Side-chain replacements in an antibody against a plant cupin domain

The starting design is an antibody Fv modelled against the strands and neighbouring loops of an (S)-ureidoglycine aminohydrolase cupin domain-containing protein from flowering plants (Mesangiospermae). All structures here are predicted, and every effect on binding is computed from them rather than measured.

Target sequence: MFVWGCSPGKYQLKFDAQETCYLLRGKVKVYRKNSSEMISEFGAGDLVILPEGLSCTWDVSVAVDKHYKFESSSSS

Starting design: VH: QVQLVQSGAEVKKPGASVKVSCKASGYTFTSAQINWMRQAPGQGLEWMGWIGSKSGDTTYADKFQGRVTFTLDTSISTAYMELSRLRSDDTAVYYCARDDESGYNYFAYWGQGTLVTVSS VL: DVVMTQSPLSLPVTLGQPASISCRSSQSLVDPYGKNYLHWYLQKPGQSPQLLIYLASNRASGVPDRFSGSGSGTDFTLKISRVEAEDVGVYYCMQGFRYPYTFGQGTKLEIK

Folding the sequences together gives this model.
Amino acid sequence: MFVWGCSPGKYQLKFDAQETCYLLRGKVKVYRKNSSEMISEFGAGDLVILPEGLSCTWDVSVAVDKHYKFESSSSS
Amino acid sequence: QVQLVQSGAEVKKPGASVKVSCKASGYTFTSAQINWMRQAPGQGLEWMGWIGSKSGDTTYADKFQGRVTFTLDTSISTAYMELSRLRSDDTAVYYCARDDESGYNYFAYWGQGTLVTVSS
Amino acid sequence: DVVMTQSPLSLPVTLGQPASISCRSSQSLVDPYGKNYLHWYLQKPGQSPQLLIYLASNRASGVPDRFSGSGSGTDFTLKISRVEAEDVGVYYCMQGFRYPYTFGQGTKLEIK
């Protein structure tokens, strides 16, 4: 289980593996890269699954603190 | 061979507008977004924003919001940047660049640059 | 905005000697996967910028192996193991992580 956080702002993220994350704090609108289409919105207390290959902008309005894990080379 | 070929140099007066073209070849135009940068004489590089070559969606750096407009003509694989209400400090070389297709936001392909001179 | 600070700003180097350029960001550029959205460009005299290094350490296609990048988070380094005459120009680091994308002020490499 990893931890990551960021201040408000617009961040360019690419998910190279499926990520399961739980937001302890934050408010995020997710937009598909190269698009104004909002594809997700979530906040504190949400459990979110981010699919492998997703390339997106996180528009963060409240600073994020999240715990997360990948579906990757681990046995879990 | 990926190429980005820009329109020629422009001389403008303060208050005018300029429109720079960027014609792409050697790749599928709708597969990557076009970014615009500028470089004032003897100065560093400044990012102005991008246009999605498939969607036409735009993002403008706050500094240029309200003065810059990006457009496309996909039938001729061309992107355009228009800057209005020109000032002398807009004198710069303007570049278009293609981002990477993988989403890591680096620019492997740049146009040759277009000098825009704003003088009275 | 993320401020990118390069040092030195002027770098005279003897042919065949190594060179090193530092780039520091005001905010971390690392994503949850450990990828650093830090890229290096060379602008040779009279030319448009050309990509040298992407994601801190990966050489772009056609870039000689004398160029290498390293660093993570906020501190990054571009190294040239043996400077050649064709390496003259201005080197820029750039972050592609947080809008607006920003460049360092440039490091001018010259042969002395």
């Amino acid at each position: 289980m990893f931890v990551w956080g960021c201040s408000p702002g617009k961040y360019q993220l690419k998910f190279d593996a499926q990520e399961t994350c739980y937001l302890l704090r934050g408010k995020v609108k997710v937009y598909r890269k190269n698009s104004s289409e909002m594809i997700s919105e979530f906040g504190a207390g949400d459990l979110v699954i981010l699919p492998e290959g997703l390339s997106c902008t996180w528009d963060v309005s409240v600073a994020v603190d999240k715990h997360y894990k990948f579906e990757s080379s681990s046995s879990s | 061979q990926v190429q980005l070929v820009q329109s020629g140099a422009e001389v403008k007066k303060p208050g005018a507008s300029v429109k720079v073209s960027c014609k792409a070849s050697g790749y599928t135009f709708t597969s990557a977004q076009i970014n615009w940068m500028r470089q004032a004489p003897g100065q560093g590089l400044e990012w102005m924003g991008w246009i999605g070559s498939k969607s036409g969606d735009t993002t403008y750096a706050d500094k240029f919001q309200g003065r810059v407009t990006f457009t496309l003509d996909t039938s001729i694989s061309t992107a355009y940047m228009e800057l209005s209400r020109l000032r002398s400090d807009d004198t710069a070389v303007y570049y278009c660049a293609r981002d990477d297709e993988s989403g890591y936001n680096y620019f492997a392909y740049w146009g040759q640059g277009t000098l825009v001179t704003v003088s009275s | 905005d993320v401020v990118m600070t390069q040092s030195p700003l002027s770098l005279p180097v003897t042919l065949g000697q190594p060179a090193s350029i530092s780039c520091r960001s005001s905010q971390s550029l690392v994503d949850p996967y450990g990828k650093n959205y830090l890229h290096w460009y060379l602008q040779k005299p009279g030319q448009s910028p050309q990509l040298l290094i992407y994601l801190a350490s990966n050489r772009a296609s056609g870039v000689p192996d004398r160029f290498s990048g390293s660093g993570s988070g906020t501190d990054f380094t571009l190294k040239i193991s043996r400077v050649e005459a064709e390496d003259v120009g201005v080197y820029y680091c750039m972050q592609g992580f947080r809008y607006p994308y920003t460049f360092g002020q440039g490091t001018k490499l010259e042969i002395k």

Numbering runs sequentially along each chain. Antibody residues are marked heavy-chain or light-chain, and unmarked residues belong to the target. Light-chain CDR3 pairs its backbone with the target strand at Lys10 and Gln12, while light-chain CDR1 lies against an aromatic patch of Trp4, Phe15, Tyr68 and Phe70. Heavy-chain CDR3 reaches Gln12, Lys14, Asp16 and Lys33, and the other heavy-chain CDRs hold the loop from Asn34 to Ser36. Each trial is made on, and compared with, the best design so far, called the template.

1. What happens with heavy-chain Tyr104Asp + light-chain Arg98Trp? The tyrosine rests on Lys14 and hydrogen-bonds to Asp16, while the arginine lies against Tyr11 and bonds to it and to the Pro8 backbone. The pair is expected to hurt binding badly, and the template stays. No reliable pose emerges, so there are no new contacts to interpret, and neither replacement can be blamed alone.

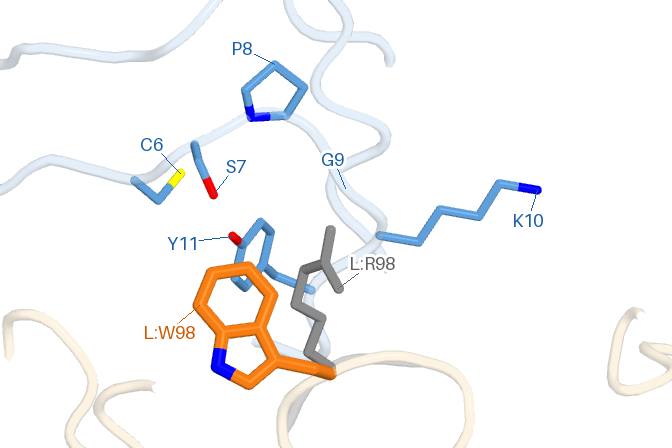
Light-chain Arg98Trp is laid onto the template's pose beside target residues Cys6 to Tyr11, with the old side chain gray, the new one orange and the target blue. Dashes in these pictures mark polar contacts in a single prediction; only those that persist from model to model count as bonds in the text.

2. How about heavy-chain Gln33Leu + light-chain Arg98Gln? The original glutamine touches Asn34, and the arginine engages Pro8 and Tyr11. Predicted binding hardly moves, and the pair is not kept. The leucine meets both Lys33 and Asn34, and the new glutamine holds Tyr11 but releases Pro8, suggesting that the bond to Pro8 is dispensable.

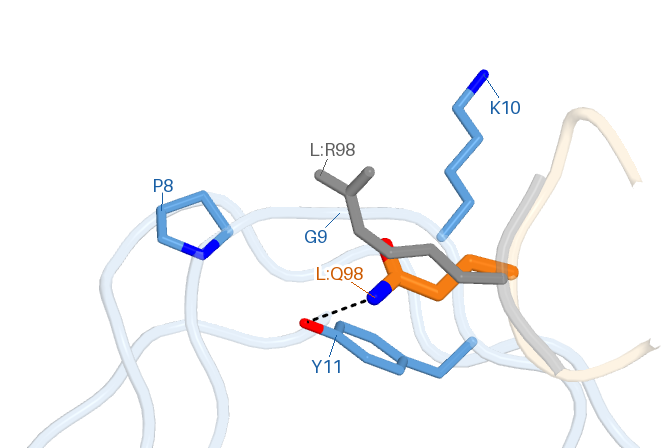
Light-chain Arg98Gln is shown with target Pro8, Gly9, Lys10 and Tyr11.

3. What does the added bulk of heavy-chain Ser102Trp do? The serine bonds to Lys14 through its own backbone. No real change is expected, so the template stands. Tryptophan makes the same bond, and elsewhere light-chain Pro32 gains contact with Lys66. A backbone interaction probably depends little on the side chain attached.

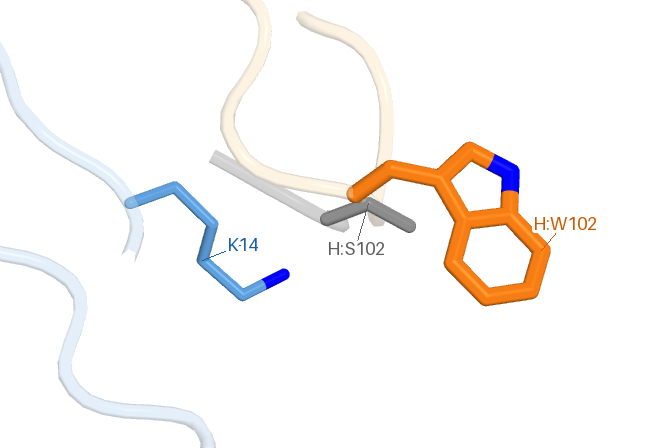
Heavy-chain Ser102Trp is shown beside target Lys14.

4. What follows from adding acids, with heavy-chain Gln33Glu + light-chain Tyr99Glu? The glutamine sits against Asn34; the tyrosine pairs backbones with Lys10, covers Lys10 and Gln12, and bonds to Gln12. Together they are expected neither to help nor to hurt, and are set aside. The heavy-chain glutamate forms a salt bridge with Lys33, while the light-chain glutamate keeps the tyrosine's bonds without its packing. Heavy-chain Asn105 loses its bond to Lys33, and light-chain Arg98 its bond to Tyr11, so gains and losses may cancel.

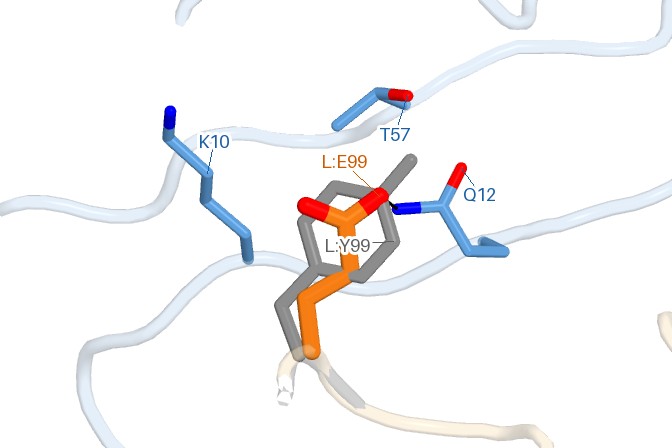
Light-chain Tyr99Glu appears with target Lys10, Gln12 and Thr57.

5. What if a ring gives way to a flexible chain, in light-chain Tyr33Met? This CDR1 tyrosine lies against Phe15, Asp16, Ala17 and Phe70 and bonds to the Ala17 backbone. The replacement is expected to help, and it enters the template. Methionine retains only the packing against Asp16 and Phe70, so the contacts do not explain the gain. Perhaps a pliable, nonpolar side chain fits beside the aromatic patch with less strain.

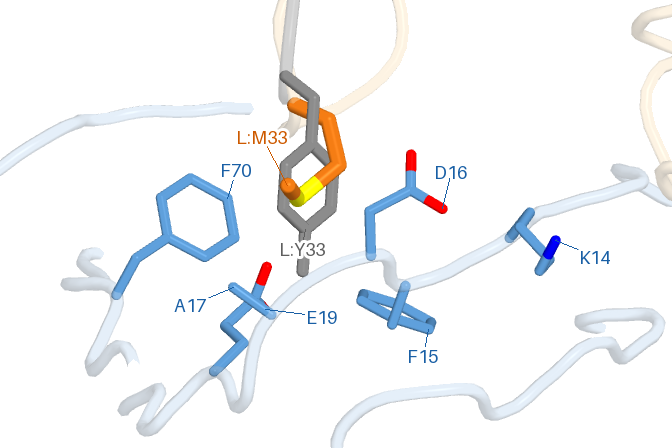
Light-chain Tyr33Met is shown among target Phe15, Asp16, Ala17 and Phe70.

6. How does light-chain Pro32Glu fare next door? The proline nestles against Trp4, Lys66 and Tyr68, with a backbone bond to Tyr68. This one is expected to hurt, and proline stays. Glutamate still touches both rings and forms a salt bridge with Lys66, but it comes close to Glu19, and light-chain Val30 loses its backbone bond to Trp4. Charge repulsion and a less rigid loop plausibly outweigh the bridge.

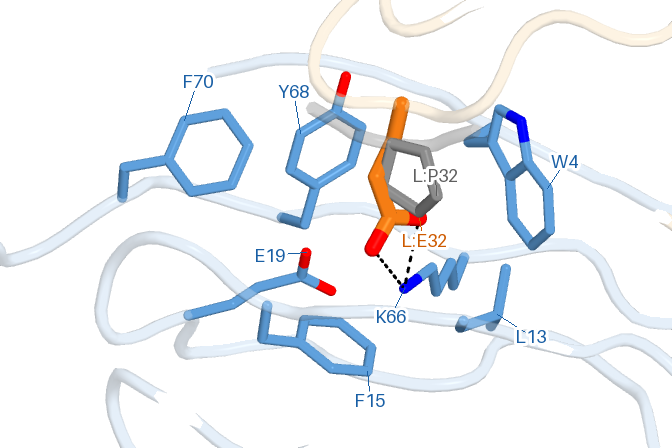
Light-chain Pro32Glu is shown with target Trp4, Glu19, Lys66 and Tyr68.

7. What difference does light-chain Phe97Leu make? The phenylalanine contacts Tyr11 and Leu13 and pairs backbones with Gln12. The prediction is essentially level, leaving the template unchanged. Leucine loses Leu13 but preserves the Tyr11 contact and the pairing, which may be enough here. Elsewhere, heavy-chain Asn105 gains a bond to the Gln12 backbone as heavy-chain Gln33 loses one to Asn34.

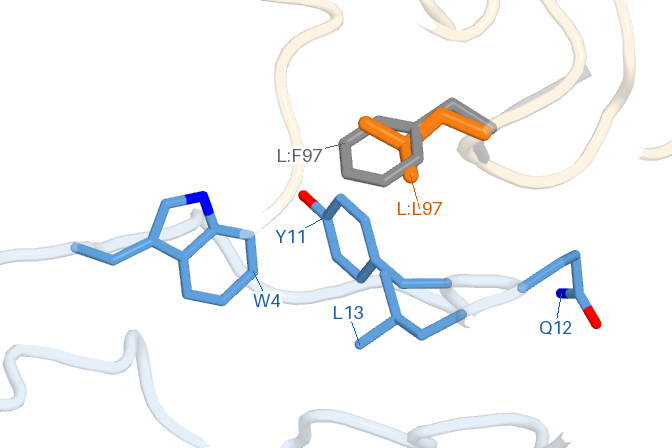
Light-chain Phe97Leu appears beside target Trp4, Tyr11, Gln12 and Leu13.

8. What should we expect of heavy-chain Tyr104Asp + light-chain Phe97Tyr? The heavy-chain tyrosine leans on Lys14, and the phenylalanine lines the strand from Tyr11 to Leu13. The combination is expected to hurt severely and is dropped. The new light-chain tyrosine reproduces the phenylalanine's contacts, whereas the aspartate scarcely reaches Lys14, and light-chain Lys35 loses its bond to the Lys14 backbone. Suspicion falls on the aspartate, shared with trial 1, though it is not tested alone.

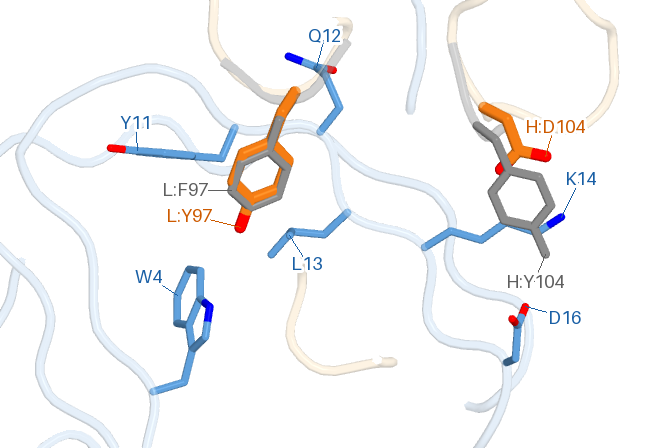
Light-chain Phe97Tyr + heavy-chain Tyr104Asp are shown with target Trp4, Tyr11 to Lys14, and Asp16.

9. What comes of trimming side chains, with heavy-chain Ser102Gly + light-chain Val30Ala? The serine bonds to Lys14 and the valine to Trp4, each through its backbone. Binding is expected to stay about the same, and neither replacement is adopted. Both bonds survive, presumably because neither needs the atoms removed.

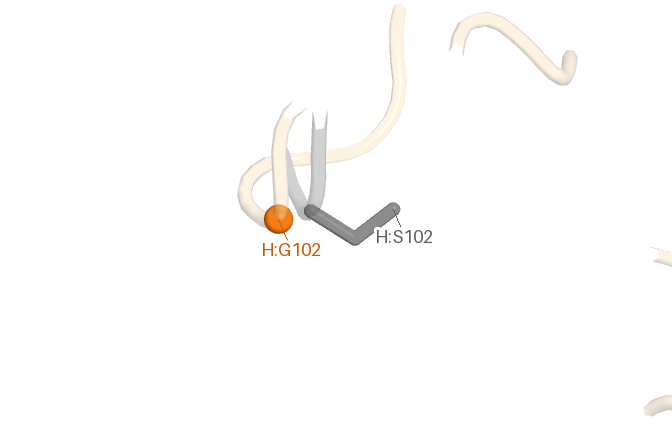
Heavy-chain Ser102Gly is shown with no target residue near enough to draw.

10. Where does heavy-chain Tyr104Glu + light-chain Arg98Ile lead? The tyrosine covers Lys14, and the arginine bonds to Pro8 and Tyr11. Little change is predicted, and the template remains. Isoleucine keeps only the packing against Tyr11, the glutamate sits near the like-charged Asp16, and light-chain Tyr37 loses its bond to the Lys14 backbone. Neither negative charge nor loss of the ring, then, is enough to explain the aspartate trials. Glutamate's extra length may matter, but the contacts do not settle it.

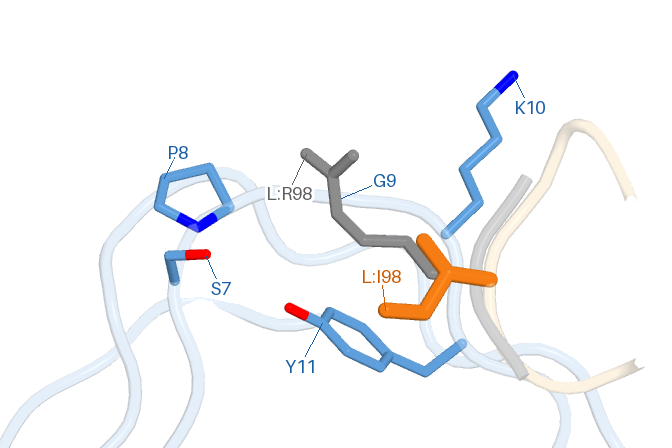
Light-chain Arg98Ile is shown along target residues Ser7 to Tyr11.

11. And light-chain Met33Tyr + light-chain Tyr99Glu? The methionine touches Asp16 and Phe70, and the CDR3 tyrosine lies over Lys10 and Gln12, bonding to both. These are expected to hurt, so they go no further. The restored CDR1 tyrosine recovers its former contacts, while the glutamate keeps the bonds but stops packing against Gln12. Heavy-chain contacts with Asn34 also slip. Undoing trial 5 could account for the decline without any contribution from the glutamate.

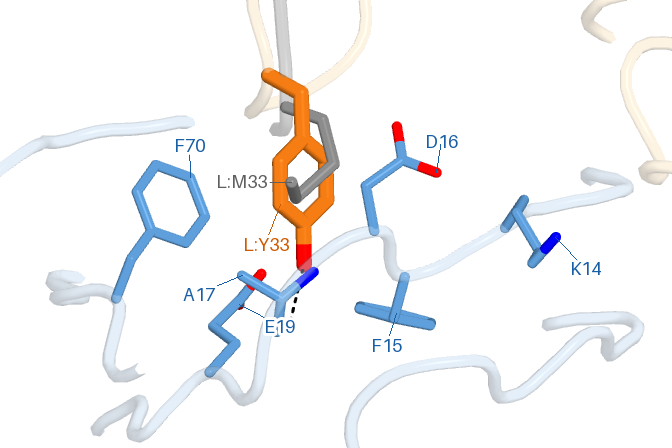
Light-chain Met33Tyr appears among target Phe15, Asp16, Ala17 and Phe70.

12. What do light-chain Gly96Ser + light-chain Tyr101Asp bring? The glycine only grazes Gln12, and the tyrosine rests against it. The pair is expected to help, and both join the template. Serine now bonds to Gln12 through its backbone, and aspartate bonds to it as well, although bonds to Asn34 and Lys14 are lost elsewhere. The amide of Gln12 may be better served by polar partners than by a ring, but the credit cannot be divided.

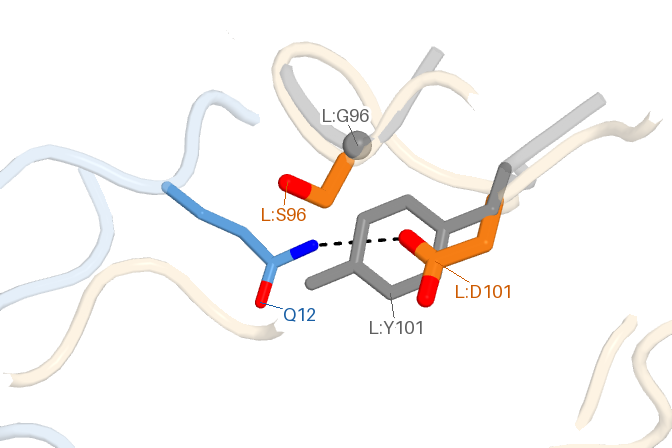
Light-chain Tyr101Asp + light-chain Gly96Ser are shown with target Gln12.

13. How does heavy-chain Glu101Asp + light-chain Tyr37Ala turn out? The glutamate has no lasting contact with the target, and the tyrosine bonds to the Lys14 backbone. Together the replacements are expected to help, and both are carried forward. Neither new residue holds the target, yet heavy-chain Gly103 gains a backbone bond to target Ser55, and light-chain Pro32 now reaches Leu13 and Phe15. Smaller side chains may let the neighbouring loops settle closer, with either replacement or both responsible.

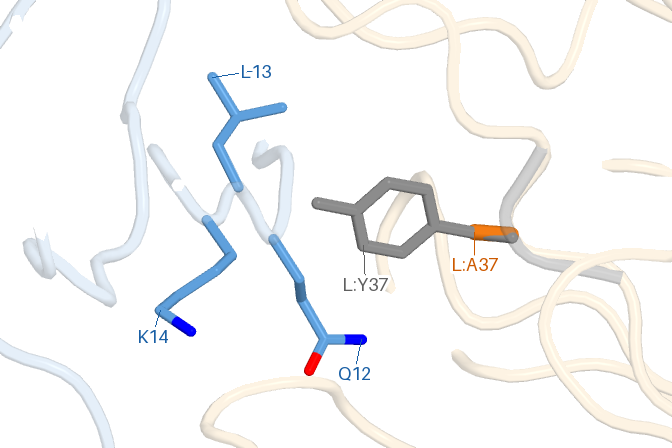
Light-chain Tyr37Ala is shown near target Gln12, Leu13 and Lys14.

14. What about light-chain Phe97Val + light-chain Tyr99Phe? The original phenylalanine now contacts Trp4, Tyr11 and Leu13, the tyrosine covers Lys10, Gln12 and Thr57, and both pair backbones with the target strand. This is expected to hurt greatly, and the template is retained. Valine merely brushes Trp4 and Tyr11, the new phenylalanine lies on Tyr11, and the backbone pairing disappears. The antibody shifts, taking heavy-chain Trp50 from Asn34 to Lys10 and Gln12. These positions probably help align the antibody on the strand, though their separate effects are unknown.

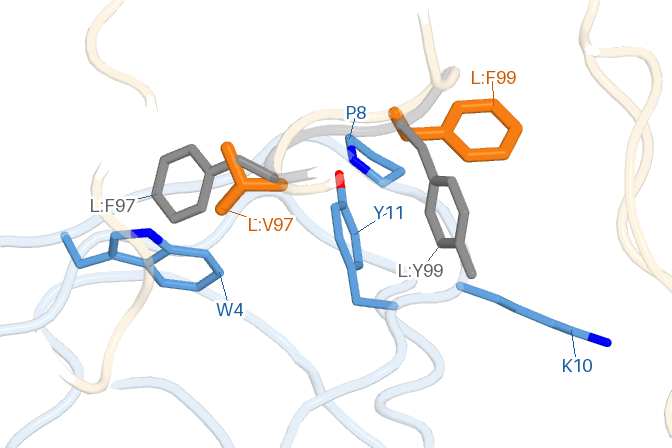
Light-chain Tyr99Phe + light-chain Phe97Val are shown with target Trp4, Pro8, Lys10 and Tyr11, the template laid onto the variant's pose.

15. What does shortening an amide do, in heavy-chain Gln33Asn? The glutamine sits against Asn34. The shorter residue is expected to hurt and is not kept. Asparagine maintains the contact and even adds a bond to Asn34, but heavy-chain Gly103 lets go of target Ser55, and heavy-chain Asn105 loses its Gln12 packing and Lys33 bond. Since leucine and glutamate are tolerated in earlier pairs, the cost may lie in how this short amide repositions the nearby CDR3.

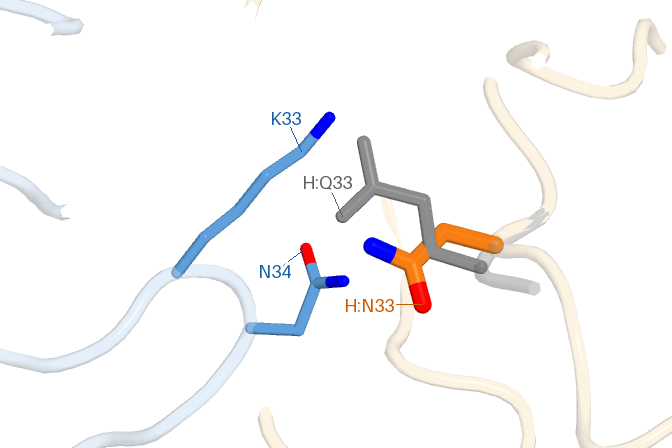
Heavy-chain Gln33Asn appears beside target Lys33 and Asn34.

16. How does CDR2 respond to heavy-chain Trp50Glu + heavy-chain Asp57Thr? The tryptophan supports Asn34, and the aspartate touches and bonds to Ser35 and Ser36. The exchange is expected to hurt, so the template holds. Glutamate hardly reaches Lys33 or Asn34, and threonine contacts Asn34 and Ser35, bonding to the Asn34 backbone but leaving Ser36. Heavy-chain CDR3 also rearranges its contacts. A poorer fit around this target loop is the likely cause, from either replacement or both.

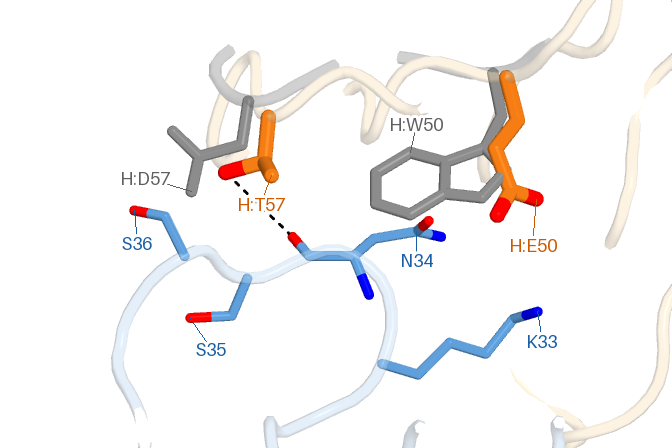
Heavy-chain Asp57Thr + heavy-chain Trp50Glu are shown along target residues Lys33 to Ser36.

17. What does light-chain Tyr99Asp do by itself? The tyrosine spans Lys10, Gln12 and Thr57 and pairs backbones with Lys10. Aspartate is expected to hurt, and tyrosine stays. The new residue keeps the Lys10 contacts and bonds to Gln12, but no longer packs against Gln12 or Thr57. Heavy-chain Asn105, light-chain Ser96 and light-chain Asp101 all lose their bonds to Gln12. The acid may disrupt a network that is not yet in place when glutamate is tolerated in trial 4.

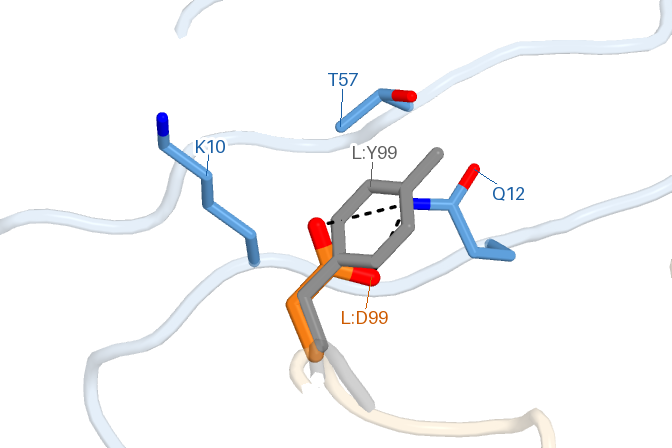
Light-chain Tyr99Asp is shown with target Lys10, Gln12 and Thr57.

The best design overall is the template from trial 13, which is predicted to bind far better than the start, with a confidently modelled interface. It carries heavy-chain Glu101Asp together with light-chain Tyr33Met + Tyr37Ala + Gly96Ser + Tyr101Asp.

Final design: VH: QVQLVQSGAEVKKPGASVKVSCKASGYTFTSAQINWMRQAPGQGLEWMGWIGSKSGDTTYADKFQGRVTFTLDTSISTAYMELSRLRSDDTAVYYCARDDDSGYNYFAYWGQGTLVTVSS VL: DVVMTQSPLSLPVTLGQPASISCRSSQSLVDPMGKNALHWYLQKPGQSPQLLIYLASNRASGVPDRFSGSGSGTDFTLKISRVEAEDVGVYYCMQSFRYPDTFGQGTKLEIK

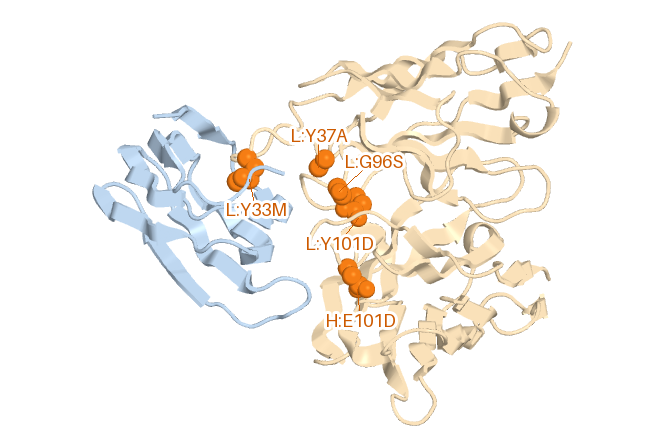
The whole final complex is shown with the target pale blue, the antibody pale orange and the side chains that differ from the start as orange spheres.

So what does this target want from a binder? Along the strand from Lys10 to Leu13, the predictions favor backbone pairing, supported by a sizeable hydrophobic residue at light-chain 97 and tyrosine at light-chain 99. Around Gln12 they favor polar partners: light-chain Ser96 and light-chain Asp101 together, alongside heavy-chain Asn105. At the aromatic patch they favor light-chain Pro32 and light-chain Met33, and they prefer the smaller pair of light-chain Ala37 and heavy-chain Asp101 just off the interface. The loop from Lys33 to Ser36 is best held by the heavy-chain set of Gln33, Trp50, Asp57 and Asp99, which supplies packing, hydrogen bonds and a salt bridge. Heavy-chain 102 accepts very different sizes, and light-chain 98 appears to accept glutamine or isoleucine.

The predictions disfavor glutamate at light-chain 32, aspartate at light-chain 99, asparagine at heavy-chain 33 and probably aspartate at heavy-chain 104, as well as the paired replacements that undo the strand pairing or loosen the heavy-chain CDR2 contacts. Above all, they favor side chains that leave their neighbours well placed, since a new hydrogen bond or salt bridge can come with greater losses nearby.